# Fitting a nanobody to a bacteriocin immunity protein

This site on a Lactobacillus bacteriocin immunity protein is a largely helical surface where aromatic and aliphatic side chains lie among charged and polar ones. A binder must cover the greasy parts without stranding polar groups that would otherwise bond to water.

Target sequence: METSSSEKLRQDIFNYLLRNENRDFEKDYQAIINTILIAVNAEDLYSMTNREVHYARLVFNKIMETRALVDGGKDE

Starting nanobody: QVQLQESGGGLVQAGGSLRLSCAASGSISSFNNVGWYRQAPGKLRELVAAILSPDYPLYADSVKGRFTISRDNAKNTVYLQMNSLKAEDTAVYYCNAAKERGRIFLYYWGQGTQVTVSS

In silico complex, binder last:
């Protein structure tokens, strides 16, 4: 069964947050999704075109990279 | 509005098993995810397992290989099979269902069921 590109992105965001043991999973997930949706000007993850998913993934990658830089500068 | 009610918690010896159930008062197939969280005293509530729509299960690393989430859409019930239980699994377990409406997220929670794992 093929997983759509938008489904795969959602799965990757969930798995990322699970591995990083966030303070408030629900709020962090919601914040990341809304940041992505604003950045690509989309209504929701489920109706994005493949082009929109491509740009959404770039935004998500940058969020992950930036959090890694911030966390790497702190002893957590 | 959907109401969630957990059951199946209790006291169990380390290495034992429990199966948690979460009965919903309405359809769970329309939710973007359903899952289980847990909270031990003095700790934050943490996600344990979830099923992302349409049918993608995922697990926290601390329970992977020991816990299995499943659901029965016809019965509007979500399950958590908990095997090889450890003392650190002691917590109140909460059923959760989430609906995404554009940029707005609606979360529904049960009242919780206590799981206590003794040595």
């Amino acid at each position: 069964m093929e997983t759509s590109s938008s489904e795969k992105l959602r799965q990757d965001i969930f798995n990322y947050l699970l591995r990083n043991e966030n303070r408030d999973f629900e709020k962090d997930y919601q914040a990341i999704i809304n940041t992505i949706l604003i950045a690509v000007n989309a209504e929701d993850l489920y109706s994005m075109t493949n082009r929109e998913v491509h740009y959404a993934r770039l935004v998500f990658n940058k969020i992950m990279e930036t959090r890694a830089l911030v966390d790497g500068g702190k002893d957590e | 509005q959907v109401q969630l009610q957990e059951s199946g918690g209790g006291l169990v010896q380390a290495g034992g098993s429990l199966r948690l159930s979460c009965a919903a008062s309405g359809s769970i197939s329309s939710f973007n995810n359903v899952g289980w969280y847990r909270q031990a005293p003095g700790k934050l509530r943490e996600l344990v397992a979830a099923i992302l729509s349409p049918d993608y299960p995922l697990y926290a690393d601390s329970v992977k290989g020991r816990f299995t989430i499943s659901r029965d859409n016809a019965k509007n019930t979500v399950y958590l099979q908990m095997n090889s239980l450890k003392a650190e699994d002691t917590a109140v377990y909460y059923c959760n269902a989430a609906k995404e409406r554009g940029r707005i997220f609606l979360y529904y929670w049960g009242q919780g069921t206590q799981v206590t794992v003794s040595s």

Residues are numbered sequentially along each chain, not by an antibody scheme. All structures and outcomes here are computed predictions, and none was measured in a laboratory.

Each candidate carries substitutions in the nanobody and is compared with the baseline, the best design so far.

## CDR3 and the flank of CDR2

The first candidate has aspartate in place of Glu100, which forms a salt bridge with target Arg10 and hydrogen bonds with target Tyr29 and Tyr46. Predicted affinity is far lower, and the complex has no reliable pose. Aspartate keeps the charge but is one carbon shorter, so it may bury its carboxylate without reaching the same partners.

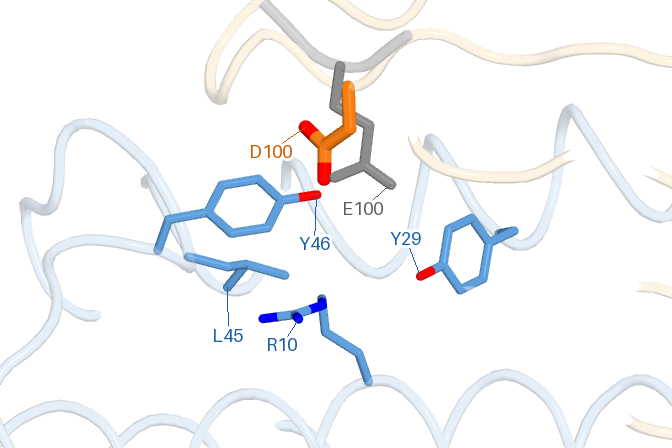
Aspartate in place of Glu100 near target Arg10, Tyr29 and Tyr46, with the old side chain gray, the new one orange and target residues blue. Only one of the repeated predictions is pictured each time, with dashes for its possible hydrogen bonds; the text counts only contacts that most of the models share.

Next comes phenylalanine in place of Tyr59, which only grazes target Leu18. Predicted affinity is about the same, and the baseline stays. The new ring is equally peripheral, and despite small contact shifts in CDR3, the missing hydroxyl seems to matter little.

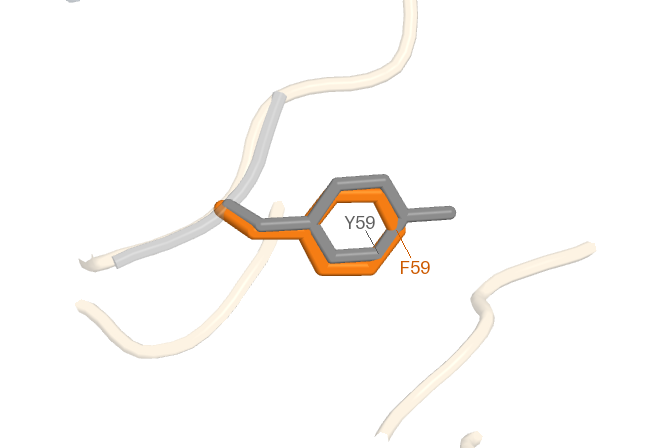
Phenylalanine in place of Tyr59, with no target residue close enough to draw.

Another candidate combines proline in place of Arg103 with isoleucine in place of Phe105. The arginine lies along target Asn34, Leu37 and Ile38, bonds to Asn34 through its own backbone, and reaches the backbone of target Ala42. The phenylalanine rests against target Tyr29, Gln30 and Ile33. The pair underperforms badly in silico and yields no trustworthy pose. Proline constrains the loop and isoleucine lacks a flat ring, so either could be responsible.

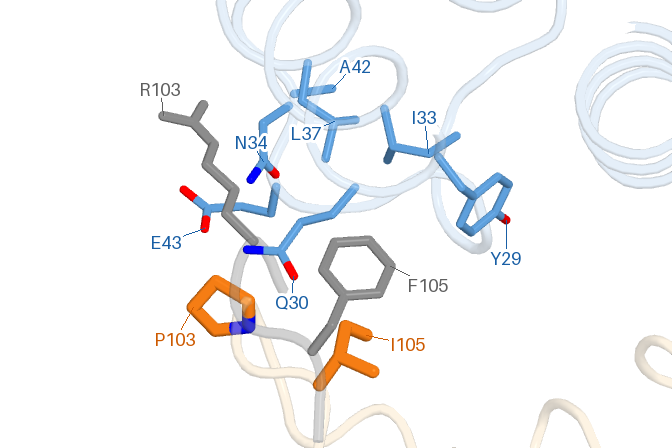
Proline in place of Arg103 and isoleucine in place of Phe105, overlaid on the baseline pose near target Tyr29, Ile33, Asn34 and Leu37.

## CDR2 against the target's first helix

Binder Tyr56 leans on target Gln11 and hydrogen bonds to target Asn15. With isoleucine in place of Tyr56, the design is a much poorer predicted binder. The Gln11 contact survives, but the hydrogen bond goes, and binder Leu58 trades target Leu18 for Asn15. Tyrosine probably suits this polar patch by combining a broad ring with a far-reaching hydroxyl.

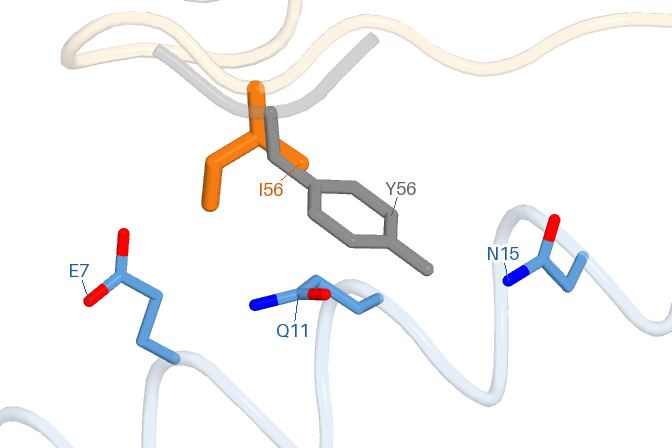
Isoleucine in place of Tyr56, near target Glu7, Gln11 and Asn15.

Binder Leu52 nestles among target Arg10, Gln11 and Phe14. Phenylalanine in place of Leu52 lowers predicted affinity sharply and leaves the pose uncertain. A rigid ring may be too bulky for this spot.

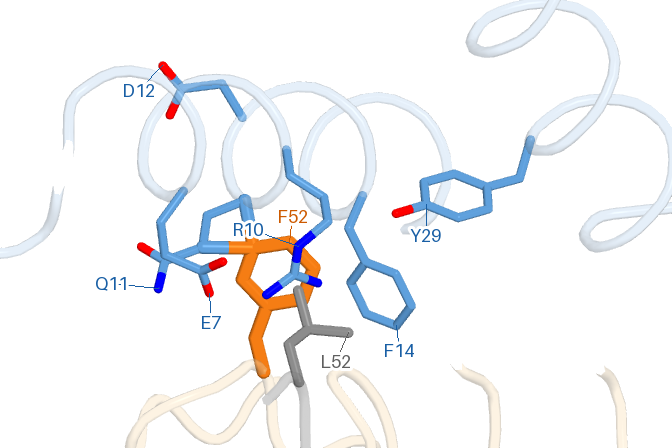
Phenylalanine in place of Leu52, near target Arg10, Gln11 and Phe14.

Threonine in place of Leu52 brings a smaller, polar side chain to the same target residues. It underperforms by a wide margin in silico, again without a dependable pose. Threonine probably covers too little of target Phe14, suggesting that the position needs both leucine's size and its nonpolar character.

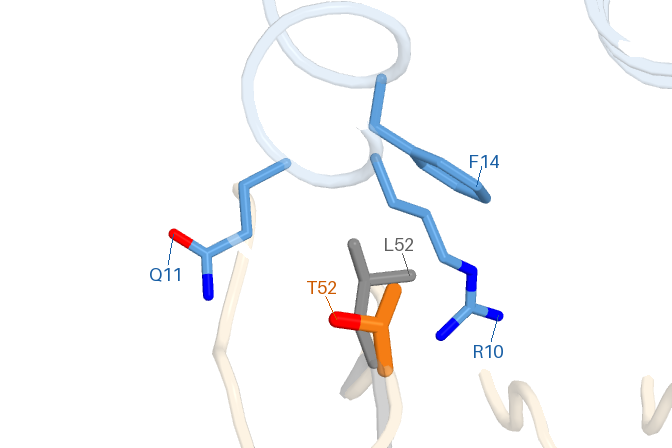
Threonine in place of Leu52, overlaid on the baseline pose beside target Arg10, Gln11 and Phe14.

## Both loops around the target's aromatic residues

At the base of CDR3, one candidate has glutamate in place of Ala98, which makes no consistent contact with the target. Predicted affinity falls steeply, and no convincing complex emerges. One plausible cause is a charge enclosed in the interface, close to the already negative Glu100 of the binder.

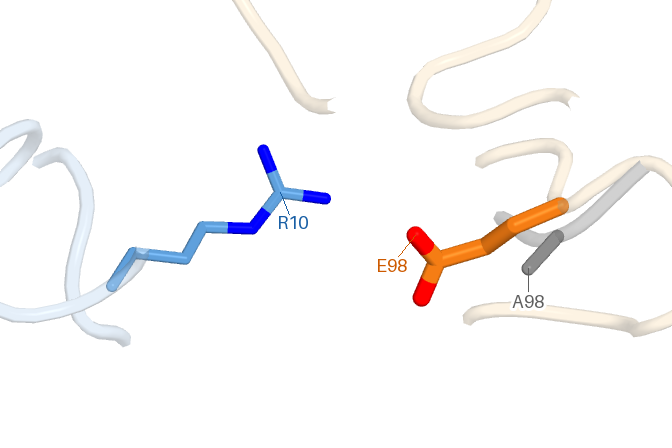
Glutamate in place of Ala98, overlaid on the baseline pose near target Arg10.

Alanine in place of Leu58 trims a CDR2 side chain that touches target Phe14 and Leu18. This candidate outperforms the baseline in silico and replaces it, so Ala58 is carried forward. The methyl group only brushes target Phe14, Asn15 and Leu18. The contacts do not explain the gain, though relief of crowding is possible.

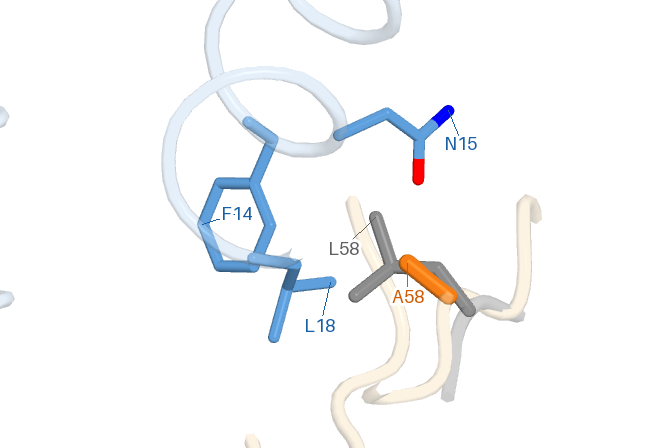
Alanine in place of Leu58, near target Phe14, Asn15 and Leu18.

Binder Tyr107 lies against target Glu26 and hydrogen bonds to its backbone. Arginine in place of Tyr107 gives a poorer predicted binder. It touches target Glu26 and Gln30, but loses the hydrogen bond and forms no salt bridge. Small contact gains elsewhere apparently do not compensate. A nearby opposite charge is no guarantee of an ion pair, and target Glu26 already has one with binder Arg45.

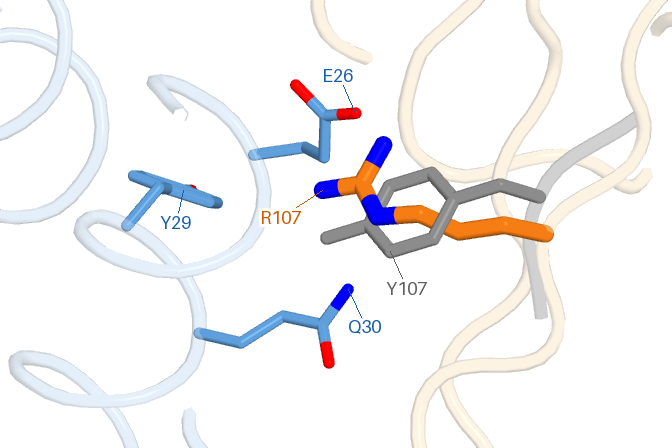
Arginine in place of Tyr107, near target Glu26, Tyr29 and Gln30.

The following candidate has alanine in place of Leu52 and tryptophan in place of Tyr56, altering CDR2's contacts with target Arg10, Gln11, Phe14 and Asn15. Predicted affinity is much lower, with no settled pose. Lost nonpolar contact and a lost hydroxyl are both plausible causes, and this pairing cannot separate them.

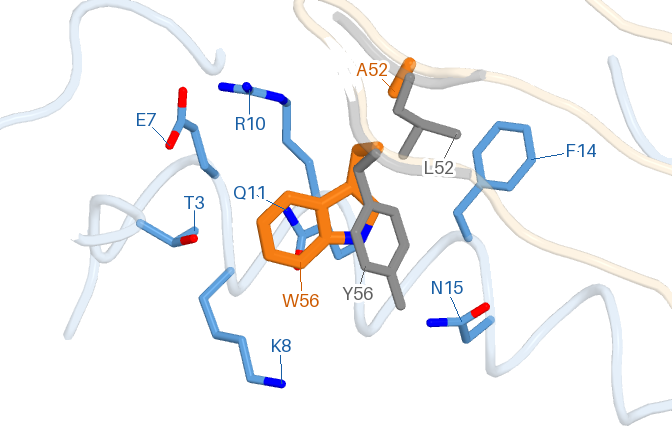
Alanine in place of Leu52 and tryptophan in place of Tyr56, overlaid on the baseline pose near target Arg10, Gln11, Phe14 and Asn15.

In CDR3, glutamine in place of Arg103 accompanies tryptophan in place of Phe105. The arginine here contacts target Asn34, Leu37 and Ala42, and the phenylalanine target Tyr29, Gln30 and Ile33. The result is a far poorer predicted binder whose placement is unreliable. Glutamine may fall short of the target's loop, or tryptophan may crowd its helix.

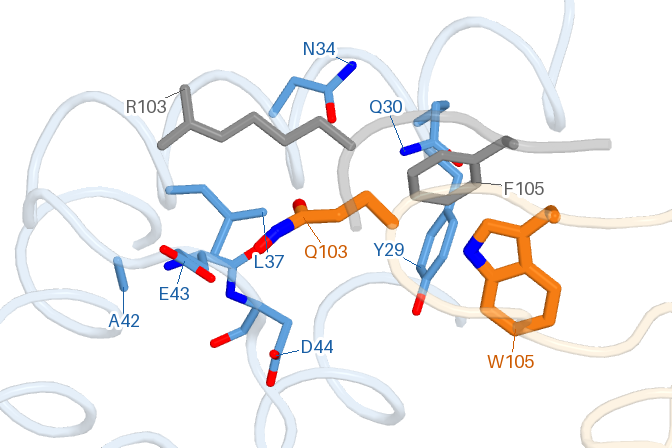
Glutamine in place of Arg103 and tryptophan in place of Phe105, near target Tyr29, Gln30, Asn34, Leu37 and Ala42.

## CDR3 along the helix bearing target Tyr29

Leucine in place of Ala98 returns to the position with no steady target contact. Predicted affinity is higher, and Leu98 joins Ala58 in the baseline. The leucine reaches the ring of target Tyr29. Together with the glutamate result, this suggests a space that accepts extra bulk when it is nonpolar.

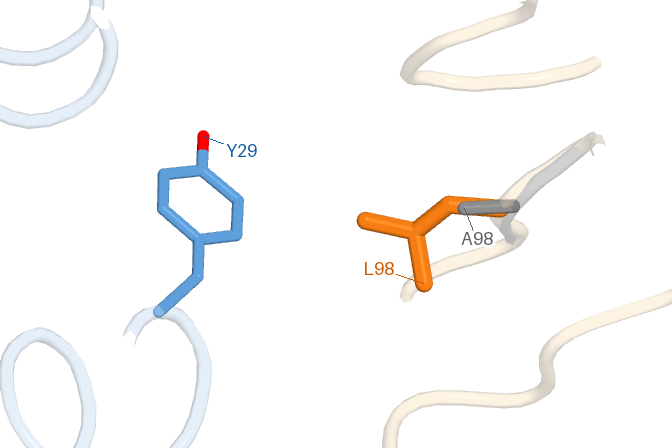
Leucine in place of Ala98, beside target Tyr29.

Histidine in place of Tyr59, at the fringe near target Leu18, is paired with serine in place of Phe105, whose ring covers target Tyr29, Gln30 and Ile33. This design underperforms heavily in silico. His59 stays peripheral, while Ser105 merely skims target Gln30. Binder Arg103 also lets go of target Asn34, although binder Glu100 gains a hydrogen bond to target Tyr29. The contacts point toward the lost phenyl ring, but neither substitution is isolated.

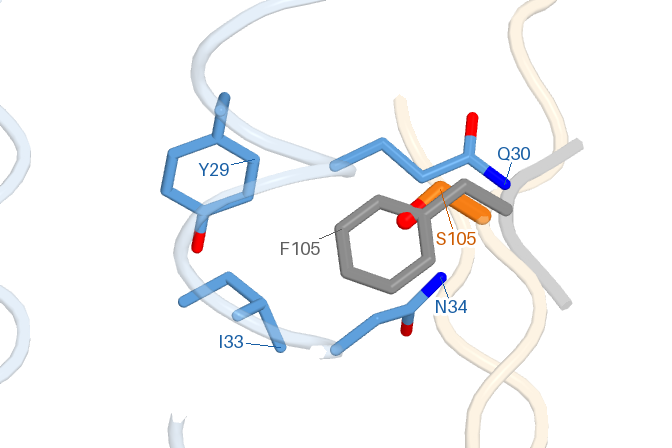
Serine in place of Phe105, near target Tyr29, Gln30, Ile33 and Asn34.

Tyrosine in place of Phe105 adds just a hydroxyl to that same ring. Predicted affinity is lower. The side chain hydrogen bonds to target Asn34 and still touches Gln30, but leaves Tyr29 and Ile33. The new bond seems not to repay the nonpolar contact given up.

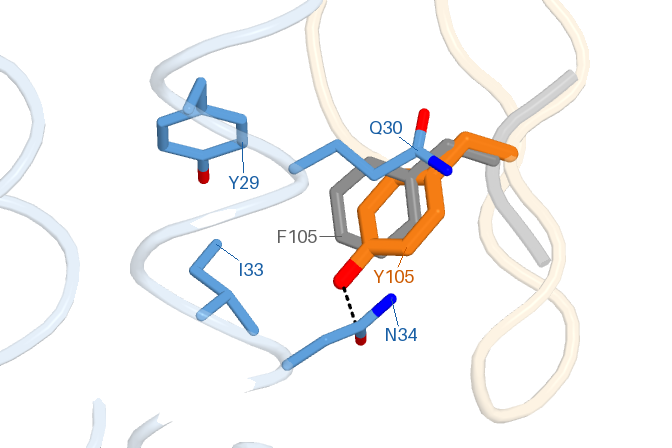
Tyrosine in place of Phe105, near target Tyr29, Gln30, Ile33 and Asn34.

Another pairing has phenylalanine in place of Leu52, now touching target Gln11 and Phe14, and leucine in place of Arg103, which extends from target Asn34 to Ala42. It is a much poorer predicted binder. Phe52 keeps the old contacts. Leu103 retains target Asn34 and Leu37 but loses Ile38 and the hydrogen bond to Ala42. That lost reach may matter, but phenylalanine at 52 has already been costly alone, so the blame cannot be assigned.

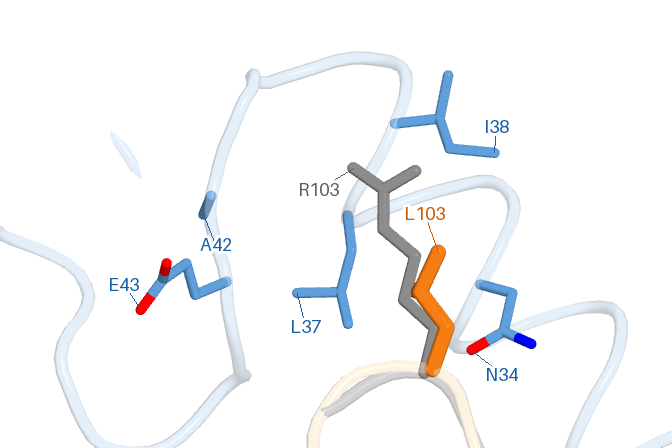
Leucine in place of Arg103, near target Asn34, Leu37, Ile38 and Ala42.

## The target's Tyr46 loop and neighboring helix

Binder Ser53 makes a backbone hydrogen bond to target Arg10. Arginine in place of Ser53 leaves predicted affinity essentially unchanged, and the baseline is kept. The arginine settles against target Tyr46, but the bond to Arg10 disappears and binder Glu100 loses its hold on Tyr46. Gains and losses appear to cancel.

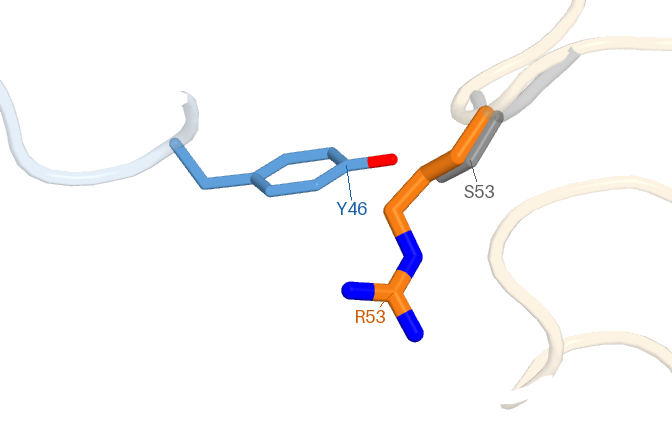
Arginine in place of Ser53, beside target Tyr46.

Arginine in place of Ser53 then appears together with methionine in place of Glu100. In the baseline, the serine bonds to target Arg10, while the glutamate touches and hydrogen bonds to target Tyr46, without its original salt bridge. The pair outperforms in silico, and both substitutions enter the baseline.

Arg53 again meets target Tyr46, and Met100 fits among target Tyr29, Leu45 and Tyr46. The gain comes even though binder Asn32 loses a hydrogen bond to target Tyr46 and binder Arg103 leaves target Leu37. Since arginine alone was neutral, methionine probably drives it, though it may need the arginine alongside. A long, flexible, uncharged chain plausibly suits this pocket better than glutamate or the shorter aspartate.

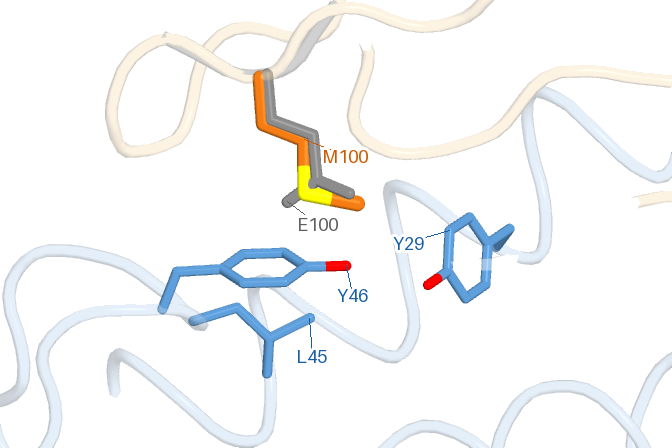
Methionine in place of Glu100, among target Tyr29, Leu45 and Tyr46.

Histidine in place of Tyr56 comes with lysine in place of Tyr59. The former tyrosine contacts target Gln11 and Asn15, and the latter just reaches target Leu18. The candidate is a poorer predicted binder. His56 keeps Gln11 but lacks the bond to Asn15, while Lys59 remains marginal. The missing bond echoes the isoleucine result at 56, although a contribution from lysine cannot be excluded.

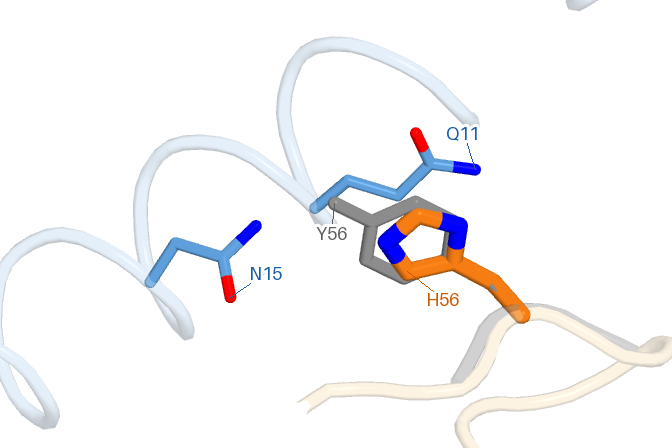
Histidine in place of Tyr56, near target Gln11 and Asn15.

Phenylalanine in place of Leu52 is also tried on this baseline, where the leucine touches only target Phe14. It underperforms in silico, though less severely than on the starting design. The ring contacts target Arg10, Gln11 and Phe14, so the wider contact does not explain the drop. Its shape may simply fit less comfortably.

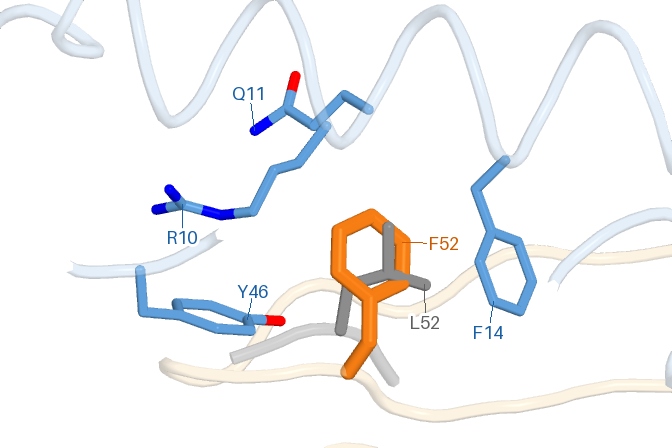
Phenylalanine in place of Leu52, near target Arg10, Gln11, Phe14 and Tyr46.

## The whole interface

The best design has arginine in place of Ser53, alanine in place of Leu58, leucine in place of Ala98 and methionine in place of Glu100. Its predicted affinity is far higher than the starting design's, and its interface is modelled with confidence.

Final nanobody: QVQLQESGGGLVQAGGSLRLSCAASGSISSFNNVGWYRQAPGKLRELVAAILRPDYPAYADSVKGRFTISRDNAKNTVYLQMNSLKAEDTAVYYCNALKMRGRIFLYYWGQGTQVTVSS

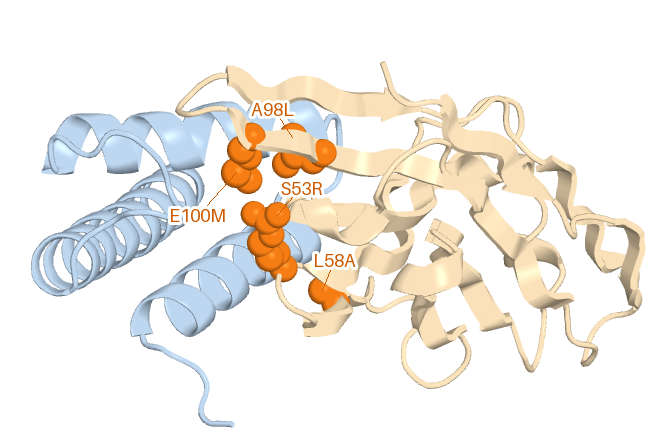
The final complex, with the target pale blue, the binder pale orange and side chains that differ from the start as orange spheres.

The predictions favor nonpolar cover for the target's aromatic residues. Binder Leu98, Met100 and Phe105 gather around target Tyr29, with Met100 extending to target Leu45 and Tyr46, and Arg53 also meeting Tyr46. At target Phe14, they favor leucine at binder position 52 and a small side chain at 58.

Around these patches, they favor keeping the tyrosines at binder positions 56 and 107, which bond to target Asn15 and the Glu26 backbone. Binder Arg103 reaches the backbone of target Ala42 and looks worth keeping, though it was never changed alone. The framework adds contacts that went untested, including Leu47 against target Phe14, Leu18 and Phe25, and Arg45 paired with target Glu26.

The predictions argue against glutamate at binder position 98, aspartate at 100, a ring or a small polar residue at 52, and even an added hydroxyl at 105. On this surface, they favor a well-fitted side chain over one that merely adds a contact.